# Reshaping a nanobody against Mycoplasmatota MutS

Our target is the DNA mismatch repair protein MutS from Mycoplasmatota, possibly a single domain of it: MFCIDLHGYDVNQAISKLEIALFEAQEQGYDMLEIITGNGMGVLKVVVEEYLREGNYEWEIERQGVYLVYLQN

Our binder starts as this 122-residue nanobody: QVQLQESGGGLVQAGGSLRLSCAAAGRSISSYIMGWFRQAPGKEREFVGTMGARVNFTYYADSVKGRFIISRDNAKNTVYLQMNSLKPEDTAVYYCAAKDIRDTSGVEYDYWGQGTQVTVSS

Modelled complex:
Amino acid sequence: MFCIDLHGYDVNQAISKLEIALFEAQEQGYDMLEIITGNGMGVLKVVVEEYLREGNYEWEIERQGVYLVYLQN
Amino acid sequence: QVQLQESGGGLVQAGGSLRLSCAAAGRSISSYIMGWFRQAPGKEREFVGTMGARVNFTYYADSVKGRFIISRDNAKNTVYLQMNSLKPEDTAVYYCAAKDIRDTSGVEYDYWGQGTQVTVSS
Repeated sequence: MFCIDLHGYDVNQAISKLEIALFEAQEQGYDMLEIITGNGMGVLKVVVEEYLREGNYEWEIERQGVYLVYLQN
Repeated sequence: QVQLQESGGGLVQAGGSLRLSCAAAGRSISSYIMGWFRQAPGKEREFVGTMGARVNFTYYADSVKGRFIISRDNAKNTVYLQMNSLKPEDTAVYYCAAKDIRDTSGVEYDYWGQGTQVTVSS
């Protein structure tokens, strides 16, 4: 499973890391991406959820601060 | 590599509008995260907003949210910043920046334009 950790990044950096990871995971044929935002960064949670919604990704909360994204490949 | 050139800056009255353009050359921007930054004299460069490469997702600094709109035209290889309800505190040099999502070596914008001056008078 492809996994990224966004905690510790500012929002601008987190968006970059997310976009790179989605491209890389799909290029390498992964069927899922795990995203860790951490518990103390409310803004990253909002940004990740909004990004996934705008991109029409299928996703769920695996656990608090962790998102699971289903990739179409 | 990609080369960026901003244009459309100038002098505008408070409350007015201005549209900046960032023309790209060398590579298609379709795989690039595009960002706008600004720097006022004696201040650190400030994030203004970003637009994703693969997803039509935009994110804005709180100081400009609701007033500024980023758009892109991949066919013209250009990104735009529409600035509305301008305030004197928006006075700065505005920079366009790009990050190739295929470059996994870091998360920072690697390519920068020369900047265009925006001056908002009271």

We number each chain sequentially, without an antibody numbering scheme. All structures and effects on binding here come from computer modelling, and none is measured.

The site is mostly helical. One stretch of the target runs from Val11 to Gln26, with Tyr9 in a loop just before it, and another runs from Val43 to Gly55. The nanobody's CDR3 lies along the first stretch, while CDR2 reaches across both. CDR1 contributes Ile33, against the target's Ser16 and Glu19, and framework Phe47 meets the target's Asn12.

We compare each candidate with the parent sequence, meaning the best design up to that point.

## D103M/Y109S

We begin in CDR3 with D103M/Y109S, which comes out far behind in the prediction. In the parent, Asp103 only grazes the target's Ile20, while Tyr109 rests against its Asn12 and hydrogen-bonds to it. The candidate cannot be placed reliably, so its contacts are unknown. Losing the tyrosine is a plausible cause, but we cannot separate the mutations.

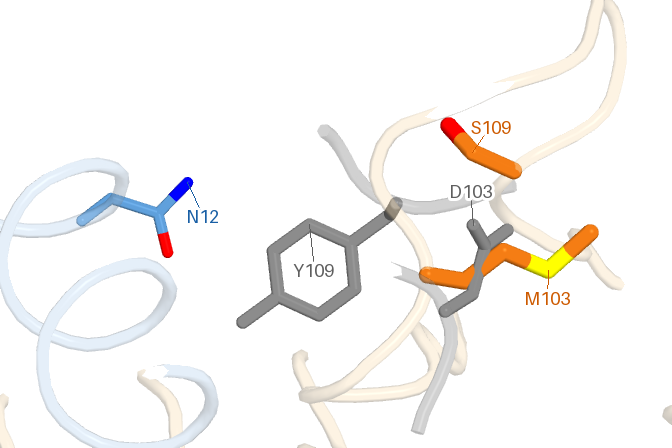
D103M/Y109S is overlaid on the parent's pose near Asn12, with old side chains gray, new ones orange and target residues blue. In every panel, a dashed line is a polar contact in that particular model; some don't hold up in repeat predictions, and the text doesn't count them.

## Y59K

The calculation disfavors Y59K, in CDR2. Tyr59 covers a hydrophobic patch formed by the target's Val11, Ile15 and Val47. Lysine stays against Val11 and Ile15 and makes a salt bridge with Glu50, but both it and the binder's Phe57 lose Val47. The new charge pair apparently cannot repay the lost nonpolar cover.

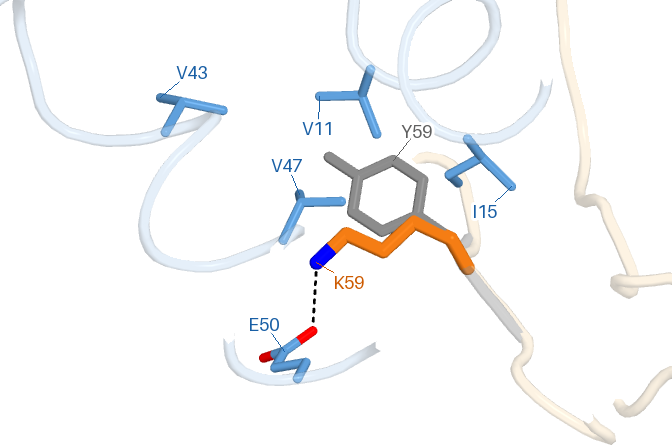
Y59K is shown with the target's Val11, Ile15, Val47 and Glu50.

## Y59F

Y59F comes out level with the parent in the prediction. Phenylalanine covers the same Val11, Ile15 and Val47 on the target, suggesting that the hydroxyl is dispensable. Elsewhere, the binder's Tyr109 loses its hydrogen bond to the target's Asn12 at no evident cost. We keep the parent.

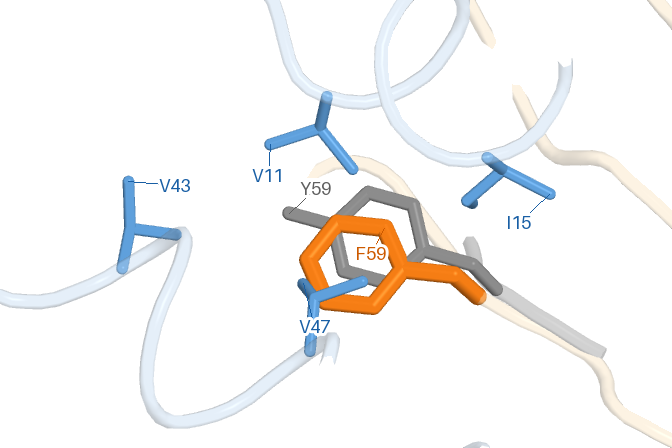
Y59F is shown with the target's Val11, Ile15 and Val47.

## I101V

With I101V, in CDR3, the calculation sees essentially no difference. Ile101 lies against the target's Glu19, Ile20 and Phe23, and the shorter valine only skims them. Close contact here seems to contribute little, and the parent stands.

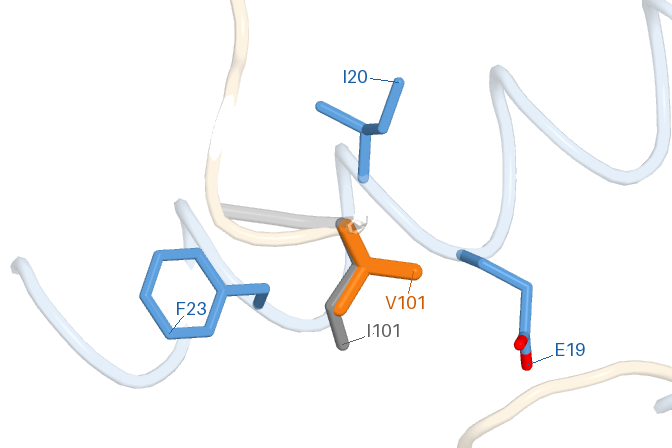
I101V is shown with the target's Glu19, Ile20 and Phe23.

## F57P/T104A

F57P/T104A is predicted to destabilize the complex. Phe57, in CDR2, spans the target's Ile15, Val47, Glu50 and Tyr51, whereas proline reaches only Tyr51. In CDR3, alanine loosens Thr104's contact with the target's Ile20 and Glu24. The binder's Tyr59 gains a hydrogen bond to the target's Val47 backbone. I suspect the missing ring, although neither mutation is tested alone.

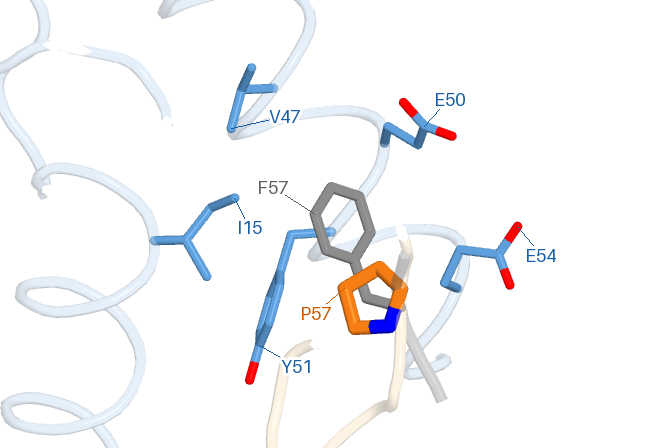
F57P is shown with the target's Ile15, Val47, Glu50 and Tyr51.

## Y59F/K99R

The pair Y59F/K99R comes out behind in the prediction. Phe59 again preserves the tyrosine's contacts. Lys99, in CDR3, is only just within reach of the target's Ile20; arginine brushes Ile20 and Ser16, and the binder's Ile101 slips off Ile20. Since Y59F alone is neutral, the bulkier arginine is the likelier cause.

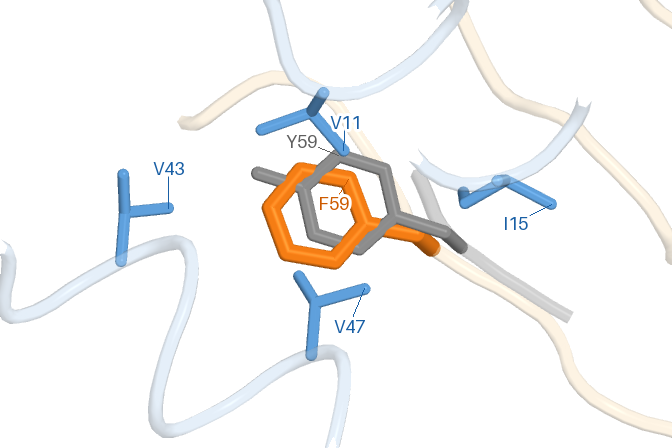
Y59F is shown with the target's Val11, Ile15, Val43 and Val47.

## T104P

T104P is predicted to stabilize the complex, and it becomes the parent sequence. Thr104 sits against the target's Ile20 and Glu24, yet proline hardly reaches either, so the contacts do not explain the gain. Proline restricts the backbone, and it may hold CDR3 in a shape suited to binding.

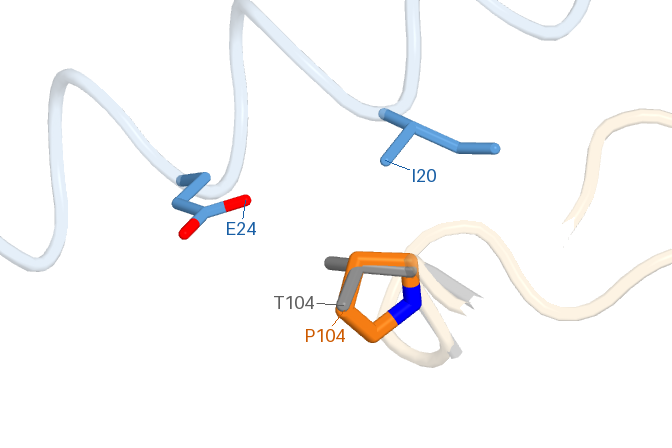
T104P is shown with the target's Ile20 and Glu24.

## V107I

The prediction puts V107I about even with the new parent. Val107, in CDR3, nestles among the target's Tyr9, Gln13 and Lys17, with a backbone hydrogen bond to Ser16. Isoleucine reproduces all of this, and its extra carbon finds no new partner. We keep valine.

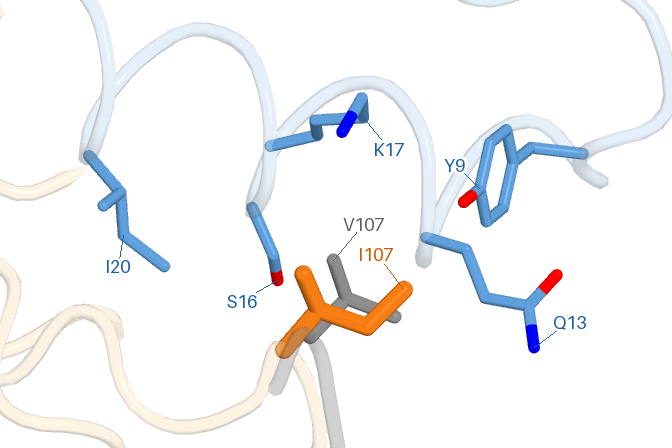
V107I is shown with the target's Tyr9, Gln13, Ser16 and Lys17.

## V107L

V107L is favored by the calculation and joins Pro104 in the parent sequence. Leucine retains valine's interactions and also presses against the target's Ser16. Elsewhere, the binder's Ile33 gains the target's Ile15, while Ile101 draws away from Ile20 and Phe23. Leucine and isoleucine are the same size, so shape probably matters: branching farther from the backbone may fill this niche better.

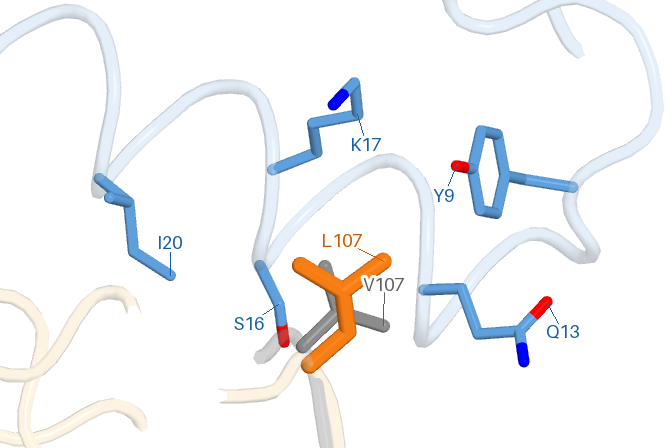
V107L is shown with the target's Tyr9, Gln13, Ser16 and Lys17.

## L107T

L107T comes out behind in the prediction. Threonine keeps the target's Gln13, Ser16 and Lys17, along with the backbone hydrogen bond, but loses Tyr9. The binder's Ile33 also lets go of the target's Ile15. A short, polar side chain seems a poor substitute for leucine against that aromatic ring.

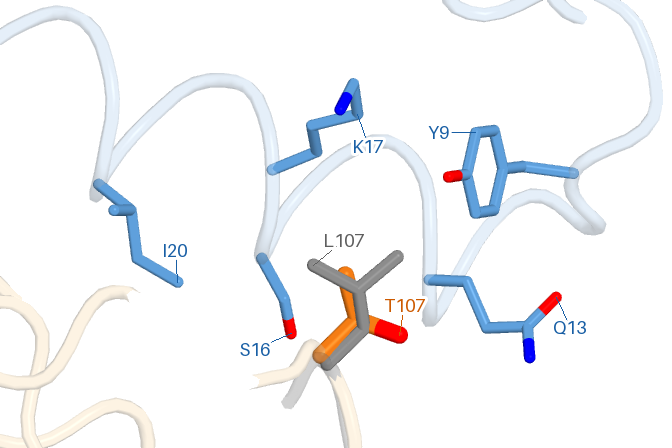
L107T is shown with the target's Tyr9, Gln13, Ser16 and Lys17.

## Y59M

Back in CDR2, Y59M is predicted to destabilize the complex. In the current parent, Tyr59 touches the target's Val11 and Val47; methionine touches Val11 and Asn12. Like lysine, it gives up Val47. Being hydrophobic is apparently not enough, and a flat ring may span this patch better than a flexible chain.

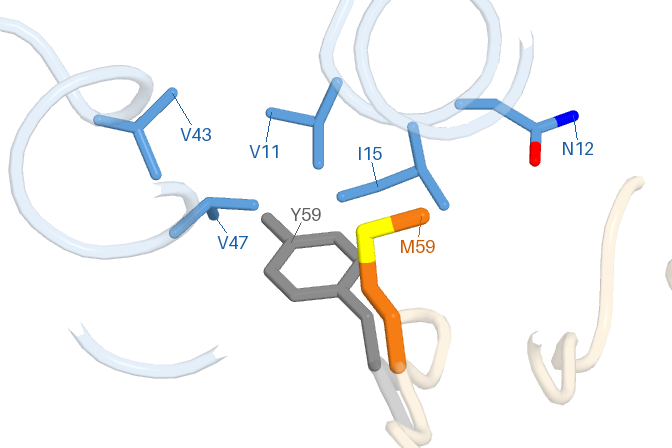
Y59M is shown with the target's Val11, Asn12 and Val47.

## I101L/Y109H

The calculation strongly disfavors I101L/Y109H. Position 101 trades the target's Glu19 for Phe23, while histidine, like Tyr109 in this parent, only grazes Asn12. The binder's Ile33 loses the target's Ile15, and Leu107 loses Gln13. These modest shifts hardly explain so large a drop. Tyr109 may help support CDR3, but its role is not isolated.

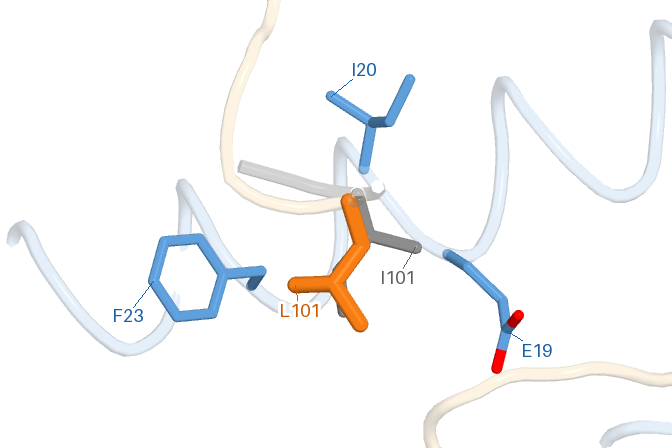
I101L is shown with the target's Glu19, Ile20 and Phe23.

## F57W

F57W leaves predicted stability about where it is. Tryptophan keeps phenylalanine's contacts with the target's Ile15, Val47, Glu50 and Tyr51, and extends to Val11. There seems to be room for a larger ring but no reward for it, so Phe57 stays.

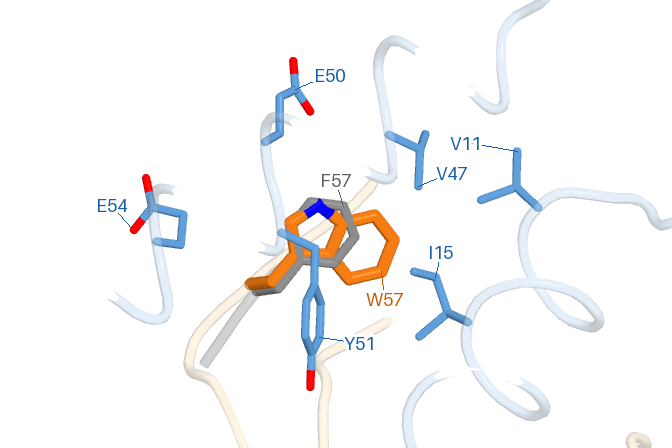
F57W is shown with the target's Val11, Ile15, Val47, Glu50 and Tyr51.

## V55I/I101L

V55I/I101L is disfavored by the calculation. In CDR2, isoleucine meets the target's Tyr51, Glu54 and Gly55, just as valine does. Leu101 moves from the target's Glu19 to Ile20 and Phe23. Some packing is gained elsewhere, but the binder's Leu107 and Glu108 lose their hydrogen bonds to the target's Ser16 and Gln13, respectively. That may be the cost, though we cannot assign it to either mutation.

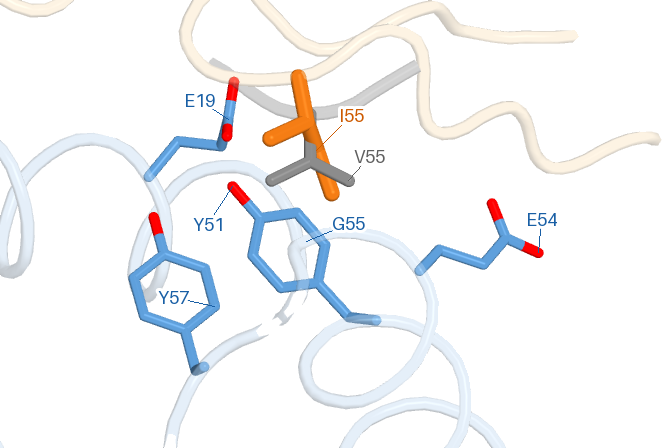
V55I is shown with the target's Tyr51, Glu54 and Gly55.

## K99L

In the prediction, K99L comes out behind. Lysine and leucine alike make only glancing contact with the target's Ser16 and Ile20. The binder's Ile101 and Pro104 settle against Ile20, while Ile33 loses Ile15. Direct contacts explain little here; together with the arginine result, this suggests that Lys99 helps organize CDR3.

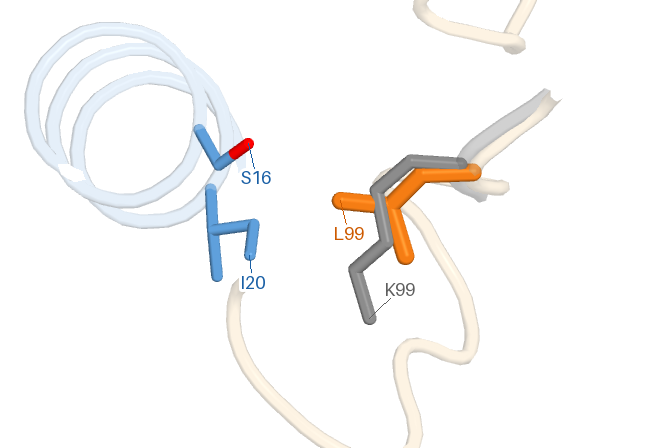
K99L is shown with the target's Ser16 and Ile20.

## R54Y

The calculation has no real preference between R54Y and the parent. Arg54, in CDR2, lies along the target's Glu19 and Leu22, hydrogen-bonding to Gln26 and, through the backbone, to Glu19. Tyrosine does the same and adds Phe23, while the binder's Tyr109 regains its bond to Asn12. The positive charge looks unnecessary, but with no gain we keep arginine.

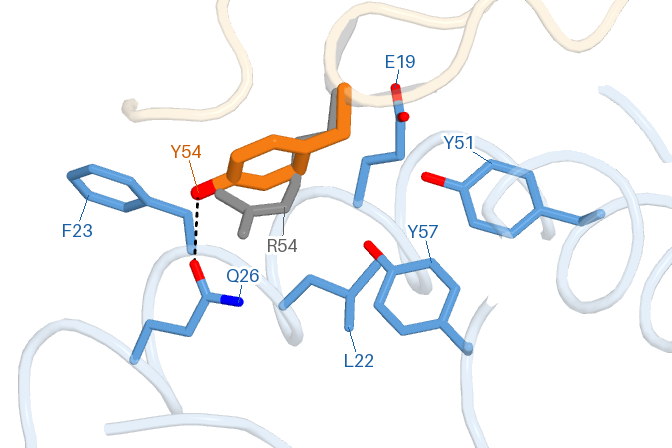
R54Y is shown with the target's Glu19, Leu22, Phe23 and Gln26.

## L107H

L107H is predicted to destabilize the complex severely. Histidine keeps the target's Tyr9 and Lys17 and the backbone bond to Ser16, but loses leucine's packing against Gln13 and Ser16. The binder's Ile33 loses the target's Ile15, and contacts regained by Ile101 and Tyr109 do not compensate. A rigid, polar ring probably fits this niche badly.

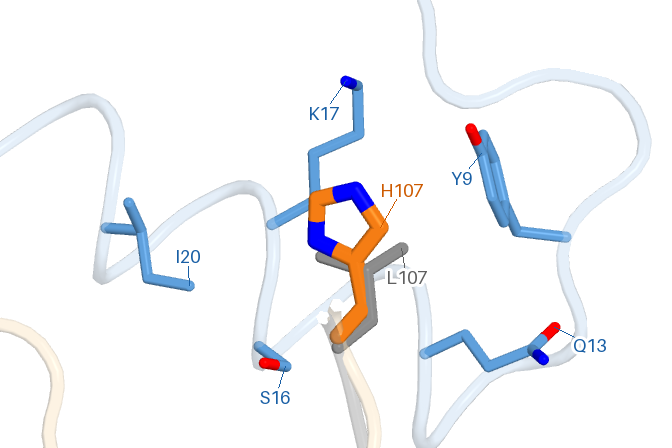
L107H is shown with the target's Tyr9, Gln13, Ser16 and Lys17.

## G52M/E108D

G52M/E108D comes out ahead in the prediction and becomes the parent sequence. Gly52, in CDR2, has no side chain and scarcely meets the target's Glu19; methionine reaches Ile15 and Tyr51. In CDR3, the shorter Asp108 preserves glutamate's hydrogen bond to the target's Gln13.

The neighbors adjust too. The binder's Thr50 now hydrogen-bonds to the target's Asn12 and touches Ile15. Its Phe57 leaves Ile15 and picks up the target's Glu54, which Val55 releases. Filling hydrophobic space with methionine is an attractive explanation, but the aspartate may contribute as well.

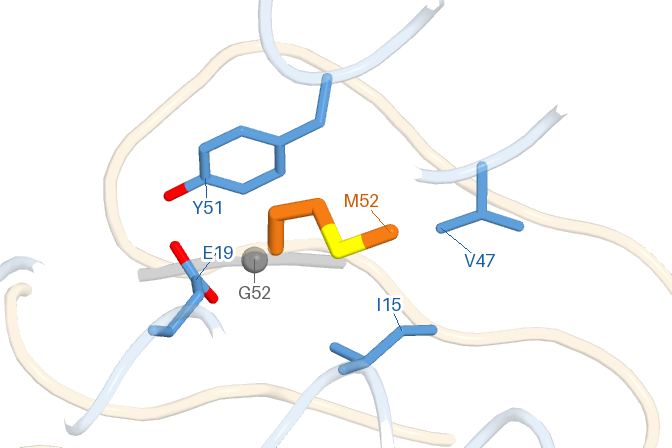
G52M is shown with the target's Ile15, Glu19, Val47 and Tyr51.

## The resulting design

The best design overall carries G52M/T104P/V107L/E108D. It comes out far ahead of the starting nanobody in the prediction, with a confidently modelled interface.

Here is its sequence: QVQLQESGGGLVQAGGSLRLSCAAAGRSISSYIMGWFRQAPGKEREFVGTMMARVNFTYYADSVKGRFIISRDNAKNTVYLQMNSLKPEDTAVYYCAAKDIRDPSGLDYDYWGQGTQVTVSS

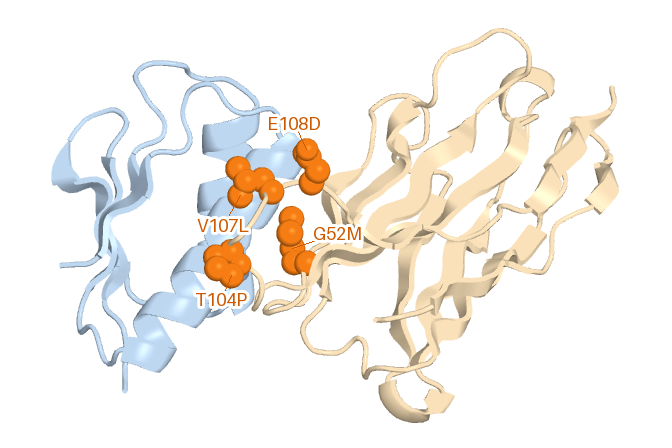
The final complex has the target in pale blue and the binder in pale orange, with side chains that differ from the start as orange spheres.

## What this target wants from a binder

The predictions favor nonpolar cover over the target's Val11, Ile15, Val43, Val47 and Tyr51. CDR2 supplies it with aromatic rings at 57 and 59, where tryptophan and phenylalanine, respectively, are tolerated. Met52 joins them, although its benefit is seen only together with Asp108.

In CDR3, the calculation prefers leucine at 107, fitted among the target's Tyr9, Gln13, Ser16 and Lys17. It also favors proline at 104 and keeping lysine at 99, perhaps for loop shape.

Modelled hydrogen bonds surround this packing: the binder's Thr50 to the target's Asn12, Asp108 to Gln13, Leu107 to Ser16, Ala53 and Arg54 to Glu19, and Arg54 to Gln26. Position 54 accepts arginine or tyrosine, both long enough to reach Gln26.

The predictions argue against flexible chains at 59, even one that forms a salt bridge, and against threonine or histidine at 107. Replacing Tyr109, or introducing Pro57 or Leu101, looks risky, though the evidence comes only from paired mutations. Throughout, the calculation seems to reward side chains that fit the surface more than those that simply touch more of it.